# Fitting a minibinder to the ribonuclease P protein

How can a small helical protein cover greasy side chains while satisfying the polar backbone between them? This site on the ribonuclease P protein component of Buchnera aphidicola poses that problem, mixing aromatic, aliphatic and charged residues across a helix, a strand and loops.

Target sequence: MNKNYFFSKKLRLLNYVDINKVYKNHSFFRIKAFQMIILSRLSYLEYPRLCINISKKYIKLSCDRNRIKRLVRESFRKLQYDLIKMDYIILFTSNISNISNIILNRNLGNLWNYYVFPNY

Starting 64-residue minibinder: MTLEEFIEFPLDSLEKMVKRAREAYERIKSGEGSRKENLEELEFFATPLIIHSAYFAHRLKLAQ

Backbone model:
Amino acid sequence: MNKNYFFSKKLRLLNYVDINKVYKNHSFFRIKAFQMIILSRLSYLEYPRLCINISKKYIKLSCDRNRIKRLVRESFRKLQYDLIKMDYIILFTSNISNISNIILNRNLGNLWNYYVFPNY
Amino acid sequence: MTLEEFIEFPLDSLEKMVKRAREAYERIKSGEGSRKENLEELEFFATPLIIHSAYFAHRLKLAQ
């Protein structure tokens, strides 16, 4: 089967009830690193889903929020087949708008690596 | 999806992670490579092992 790596609609965690379940009943302790937090909840799906929550209080310019969202989605879509099939929420704990794309991509890769199946 | 793929794949993933953690530990014991980098690698696997073990348990529950 040919894999596609698009950030397709099924990968989007949009349903408010499902989002709220992740906030209230996440399956693991929070992974906090690089001024980001990942919440995760086991699901019955065979693909992962992502919700990105960027507070305007931390990242005030919309262009910065859109840049960060794009980088998060890019890192997630490339890993979609290697990640544990859960519902994920990524949160930001501070203003990281000054962090370069190179450093942010590296930090996201390290953060997602907690949830990636080993390759051999 | 076969039972083997549903259960065996997550189990094999755990085995691979333990093997990688052991390899980092063995490098620390032998003094091979950077002690700092090997300790960081070993420390890294502790959290993923917890997460992947819970995922394996989840797959077992779904298989019932």

All structures and effects on binding are computed, not measured. Each variant is built on and compared with the baseline, the best design so far.

## p.Ser13Ala

Q: Binder Ser13, in helix 1, rests against target Pro118. What does alanine do there?

A: Predicted affinity is about unchanged, so the baseline stays. Ala13 adds target Phe117, while binder Arg20 loses target Tyr120, perhaps an even trade.

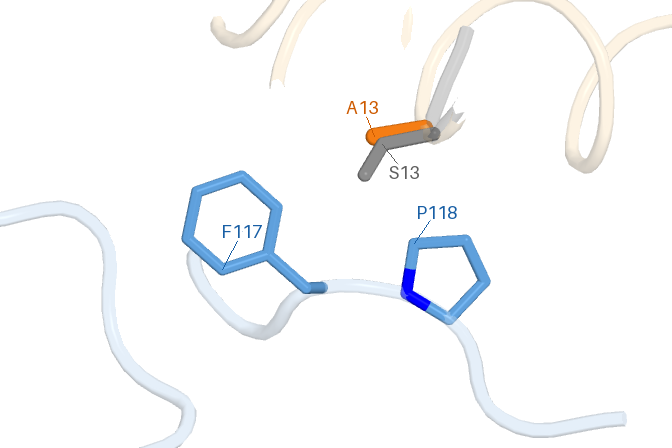
p.Ser13Ala beside target Phe117 and Pro118, with the old side chain gray, the new one orange and target residues blue. Dashes in these pictures mark polar contacts in a single prediction; the text follows the consensus of the predictions, so the two can differ.

## p.Arg59Lys

Q: Binder Arg59, in helix 2, only grazes target Glu46. Can lysine stand in?

A: Predicted affinity decreases, and arginine stays. The variant cannot be placed reliably on the target, so contacts offer no explanation.

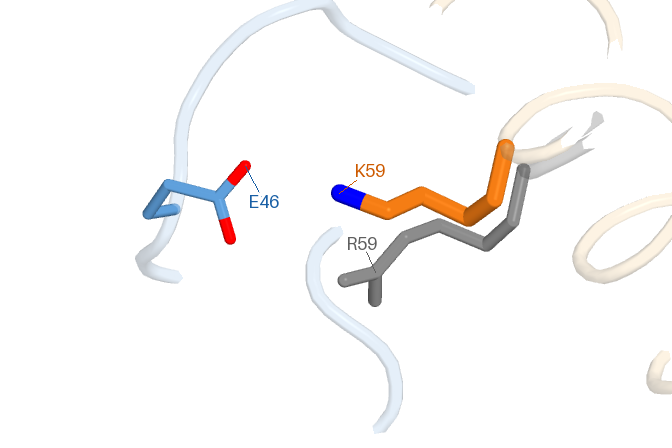
p.Arg59Lys beside target Glu46.

## p.Phe9Trp, p.Arg20Lys, p.Ile50Leu, p.His58Phe

Q: Binder Phe9, Arg20 and Ile50 touch target Phe117, Tyr120 and Phe29, respectively. Binder His58 meets target Leu42 and hydrogen-bonds to the Ser43 backbone. What if all four change?

A: Predicted affinity hardly moves, and none is kept. Trp9 adds target Lys85 and Phe58 trades the hydrogen bond for wider packing, possibly offsetting fading contacts at Lys20 and Leu50.

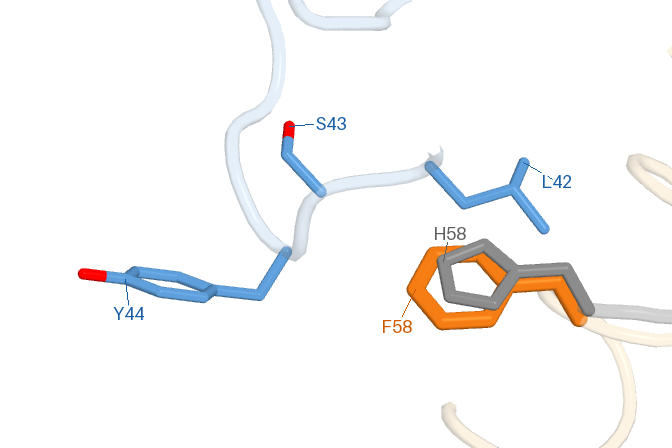
p.His58Phe beside target Leu42, Ser43 and Tyr44.

## p.Lys16Glu

Q: Binder Lys16, in helix 1, lies against target Pro118 and Tyr120. What does reversing its charge do?

A: The mutation is expected to hurt and is dropped. No dependable binding arrangement emerges. An acid may suit this spot poorly, but no contacts confirm that.

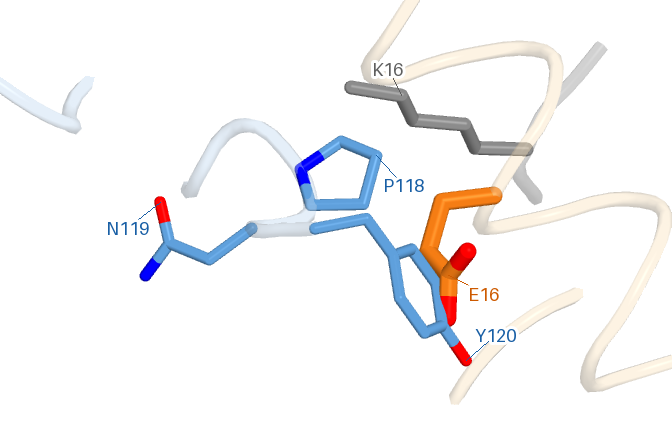
p.Lys16Glu laid onto the baseline's pose, beside target Pro118, Asn119 and Tyr120.

## p.Pro48Lys

Q: Binder Pro48, in helix 2, leans on target Tyr114. How does lysine compare?

A: Predicted affinity increases greatly, making this the baseline. Lys48 keeps that contact and hydrogen-bonds to target Asn113 and the backbones of Asn113 and Val116. Binder His52 and Tyr55 gain bonds to the target backbone too. Lysine probably satisfies exposed carbonyls where the target helix ends, and removing proline may also steady the binder's helix.

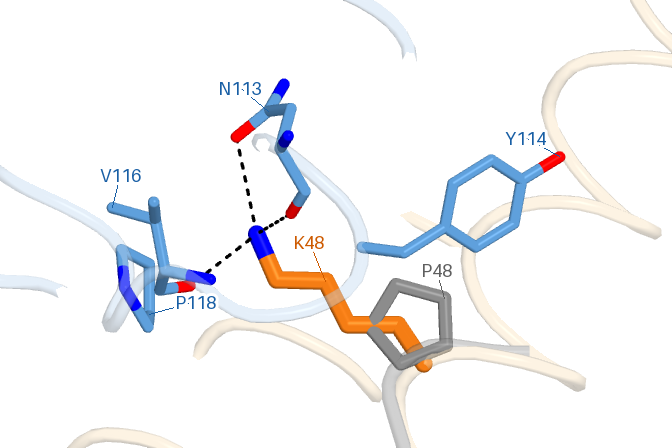
p.Pro48Lys beside target Asn113, Tyr114, Val116 and Pro118.

## p.Phe44Ile, p.Ile50Asn, p.Ala54Val, p.Arg59Lys

Q: Along binder helix 2, Phe44 covers target Asn113 and Tyr114, Ile50 skims target Phe28 and Phe29, Ala54 meets target Phe28, and Arg59 forms a salt bridge with target Glu46. How do these replacements fare?

A: Together they are expected to hurt badly and are discarded. The salt bridge survives, but Ile44 loses target Asn113, and binder Lys48 loses its bond to that side chain. This loosening may contribute, though no mutation is isolated.

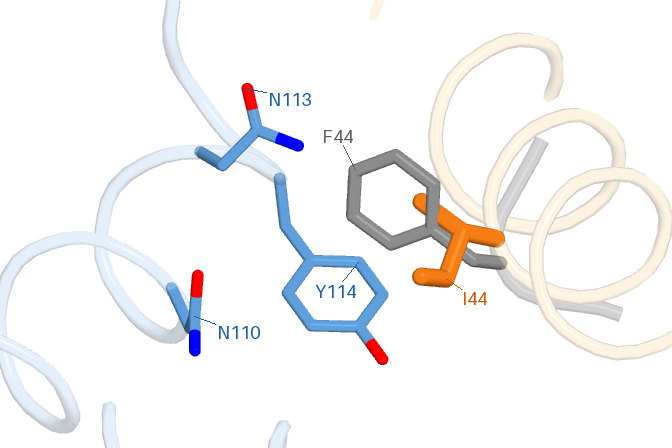
p.Phe44Ile beside target Asn110, Asn113 and Tyr114.

## p.Thr47Glu

Q: Binder Thr47 sits against target Phe29 and Tyr114. What happens with glutamate?

A: Predicted affinity holds roughly steady, and threonine stays. Glu47 touches the same rings, presumably through its methylene groups.

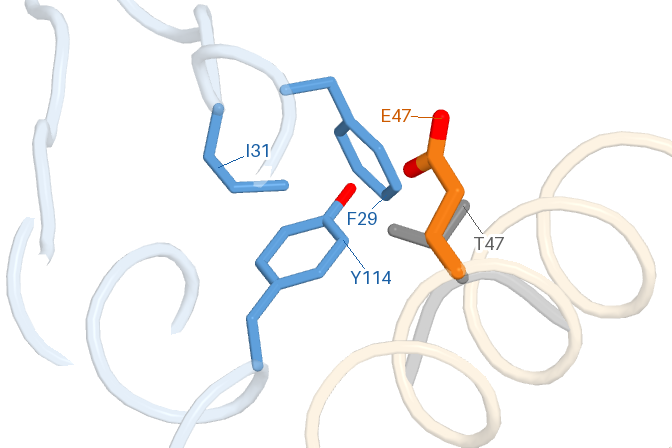
p.Thr47Glu beside target Phe29, Ile31 and Tyr114.

## p.Pro10Asn

Q: Binder Pro10, in helix 1, has no consistent target partner. Does asparagine make a difference?

A: It is expected to help and joins the baseline. Asn10 merely brushes target Phe117, but packing shifts elsewhere, with binder Ile51 and Ala54 gaining target Phe29 as binder Thr47 loses it. The benefit may be indirect, with the helices settling differently without proline.

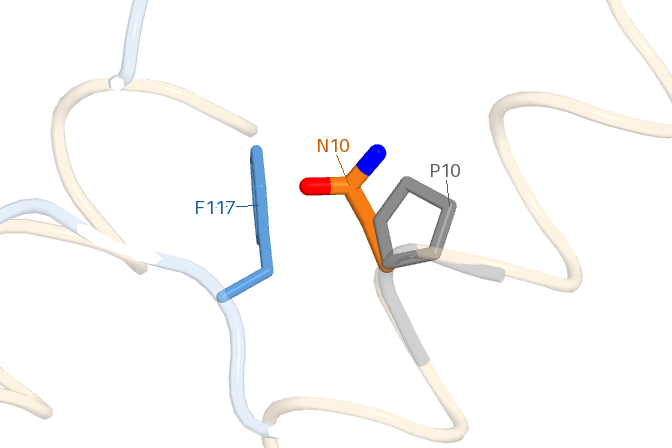
p.Pro10Asn beside target Phe117.

## p.Lys48Tyr

Q: Binder Lys48 hydrogen-bonds to the backbones of target Asn113 and Val116. What does tyrosine do in its place?

A: Predicted affinity decreases sharply, so lysine stays. Tyr48 lies against target Tyr114 and Val116 but keeps only the Val116 bond. A neutral hydroxyl probably cannot bridge carbonyls as an ammonium group can.

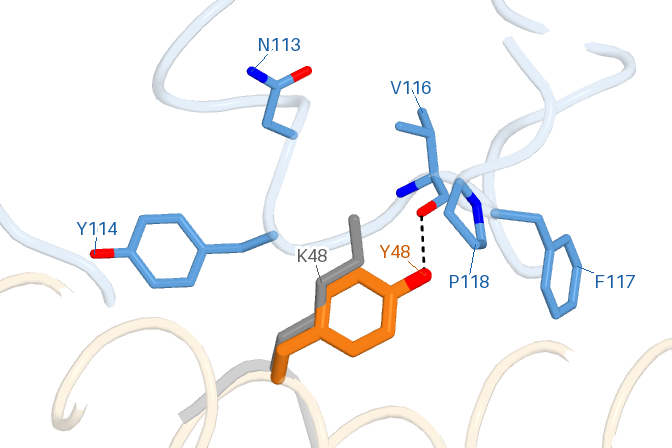
p.Lys48Tyr beside target Asn113, Tyr114 and Val116.

## p.Phe9Lys, p.Ser13Ala, p.Met17Ile, p.Ile50Glu

Q: Binder Phe9 touches target Phe117, binder Ser13 and Met17 touch target Pro118, and binder Ile50 grazes target Phe29. What comes of changing them together?

A: Predicted affinity increases, and all four enter the baseline. Lys9 keeps target Phe117, Ala13 adds it, and Glu50 settles against target Phe29, while Ile17 retains little contact. Charged tips may suit the interface's rim, but credit cannot be assigned, and p.Ser13Ala alone was neutral earlier.

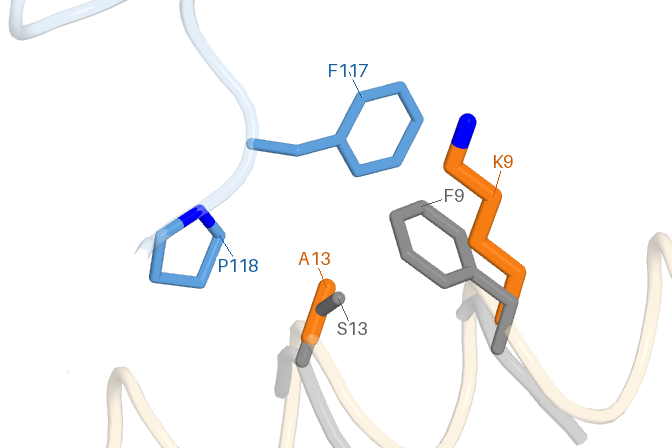
p.Ser13Ala and p.Phe9Lys beside target Phe117 and Pro118.

## p.Ala13Val, p.Lys16Trp, p.Ile51Leu, p.His58Thr

Q: Binder Ala13 and Lys16 line the target loop around Pro118. Binder Ile51 nestles among target Phe29, Ile31, Tyr114 and Tyr115, and binder His58 bonds to the target Ser43 backbone. How does this set fare?

A: A large decrease in predicted affinity leaves the baseline in place. Val13 and Trp16 keep their partners, but Leu51 loses target Tyr114, and neither Thr58 nor binder Arg59 now bonds to target Ser43. Any of these losses could contribute.

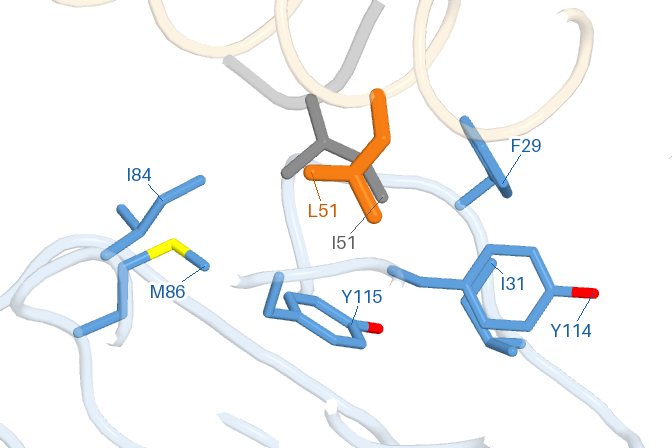
p.Ile51Leu among target Phe29, Ile31, Tyr114 and Tyr115.

## p.Lys9Arg, p.Phe44Met, p.Glu50Met, p.Arg59His

Q: Binder Lys9 touches target Phe117, Phe44 covers target Asn113 and Tyr114, and Glu50 meets target Phe29. Binder Arg59 pairs with target Glu46 and bonds to the backbones of target Ser43, Leu45 and Lys85. What follows from replacing all four?

A: The set is expected to hurt considerably and is dropped. Arg9 gains a salt bridge to target Asp82 but nears the positive target Lys85. Met50 keeps its partner, Met44 loses target Asn113, and His59 only skims target Ser43. Losing arginine's polar network is a plausible cause, though not an isolated one.

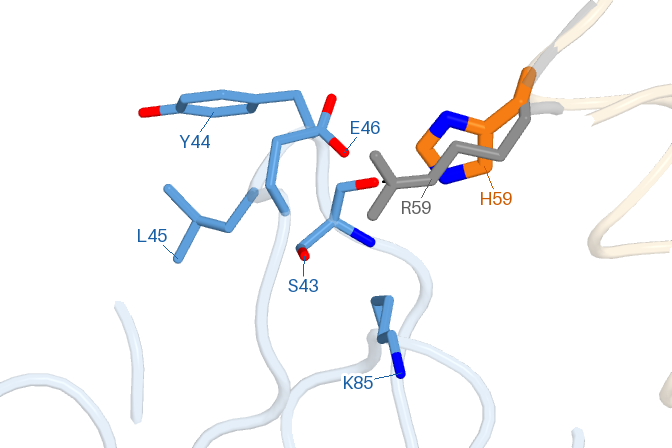
p.Arg59His beside target Ser43, Leu45, Glu46 and Lys85.

## p.Ala13Thr

Q: Binder Ala13 contacts target Phe117 and Pro118. What does threonine change?

A: Predicted affinity stays about level, so alanine remains. Thr13 has the same partners, suggesting that several small residues fit here.

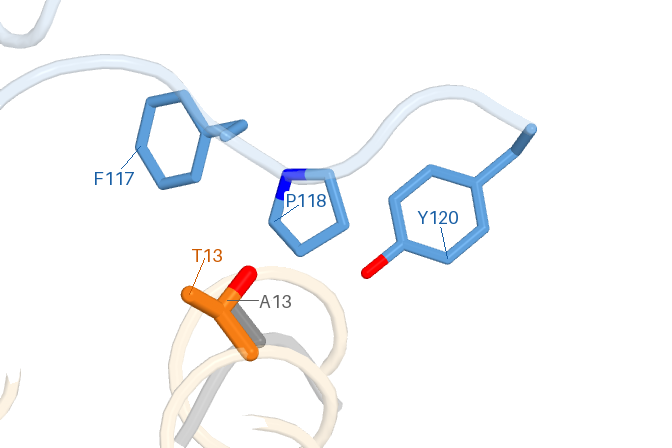
p.Ala13Thr beside target Phe117, Pro118 and Tyr120.

## p.Lys16Arg, p.Ile51Leu, p.His52Phe, p.Leu62Met

Q: Binder Lys16 touches target Pro118 and Tyr120, Ile51 fills the patch around target Ile31, His52 bonds to the backbones of target Tyr114 and Val116, and Leu62 meets target Tyr44. What do these substitutions do?

A: Predicted affinity decreases, and the baseline stands. Arg16 and Met62 keep their partners, Leu51 loses target Ile31, and Phe52 packs widely but forms neither hydrogen bond. Extra nonpolar contact may not repay leaving backbone groups unpaired.

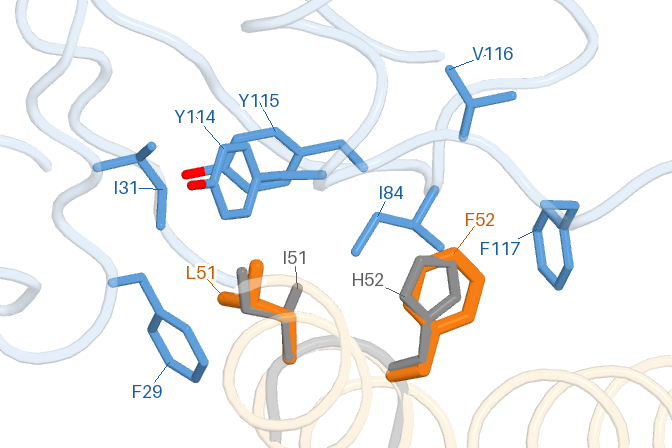
p.Ile51Leu and p.His52Phe among target Phe29, Ile31, Tyr114 and Val116.

## p.Lys48Glu

Q: Binder Lys48 touches target Tyr114 and bridges the Asn113 and Val116 backbones. What does an acid do here?

A: It is expected to hurt severely, and lysine stays. Glu48 makes no lasting target contact, probably because a carboxylate cannot donate hydrogen bonds and is repelled by carbonyl oxygens.

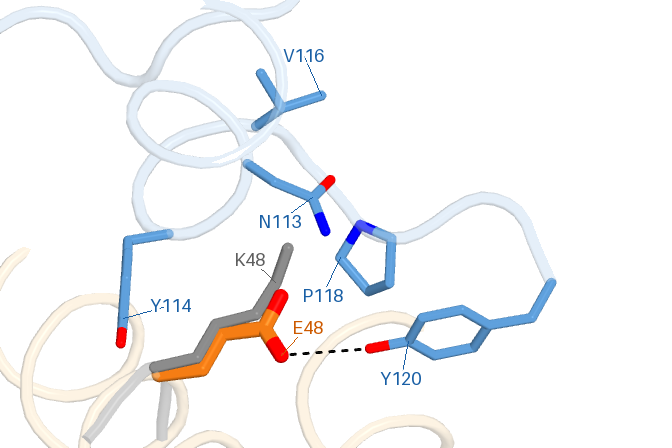
p.Lys48Glu beside target Asn113, Tyr114 and Val116.

## p.Ile51Gly, p.Tyr55Trp, p.Arg59Gln, p.Leu62Gln

Q: In the binder, Ile51 occupies the hydrophobic patch, Tyr55 touches target Leu42, Ile84 and Lys85, Arg59 holds its network around target Glu46, and Leu62 meets target Tyr44. How does this combination fare?

A: Predicted affinity decreases steeply, and nothing is kept. Trp55 adds target Phe117 and Gln62 keeps its partner, but Gly51 and Gln59 lose nearly all contact. Emptying the patch and dismantling the network probably both matter.

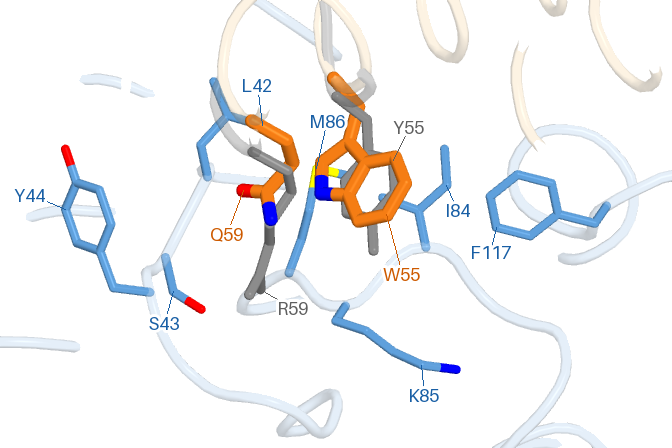
p.Tyr55Trp and p.Arg59Gln beside target Leu42, Ser43, Ile84, Lys85 and Phe117.

## What this target wants from a binder

The best design carries p.Phe9Lys, p.Pro10Asn, p.Ser13Ala, p.Met17Ile, p.Pro48Lys and p.Ile50Glu. Its interface is confidently modelled, and its predicted affinity is far above the start's.

Its sequence: MTLEEFIEKNLDALEKIVKRAREAYERIKSGEGSRKENLEELEFFATKLEIHSAYFAHRLKLAQ

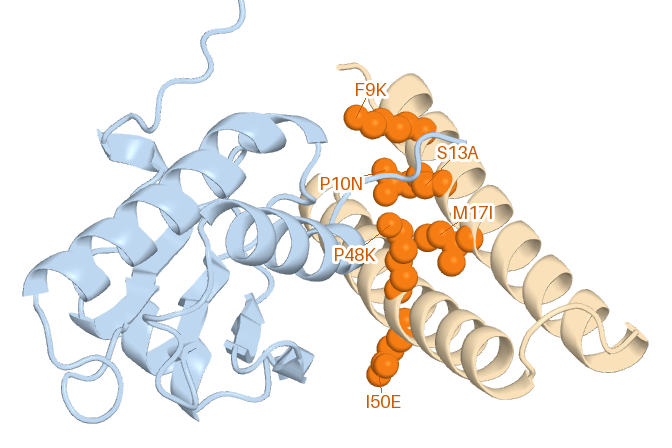
The whole final complex, with the target pale blue, the binder pale orange and side chains that differ from the start as orange spheres.

The predictions favor hydrogen bonds to the target backbone, arranged around a hydrophobic center. The clearest case is lysine at binder position 48, bridging target Asn113 and Val116. Arginine is preferred at binder position 59, beside target Glu46. Combined mutations suggest, less firmly, keeping binder His52 for backbone bonds, Ile51 for the hydrophobic patch and Phe44 over target Asn113 and Tyr114.

In binder helix 1, the predictions favor asparagine over proline at 10 and accept small residues at 13. In helix 2, glutamate is tolerated at 47 and 50. They disfavor acids at 16 and 48, proline or tyrosine at 48, and shorter replacements for Arg59, even one that keeps its charge.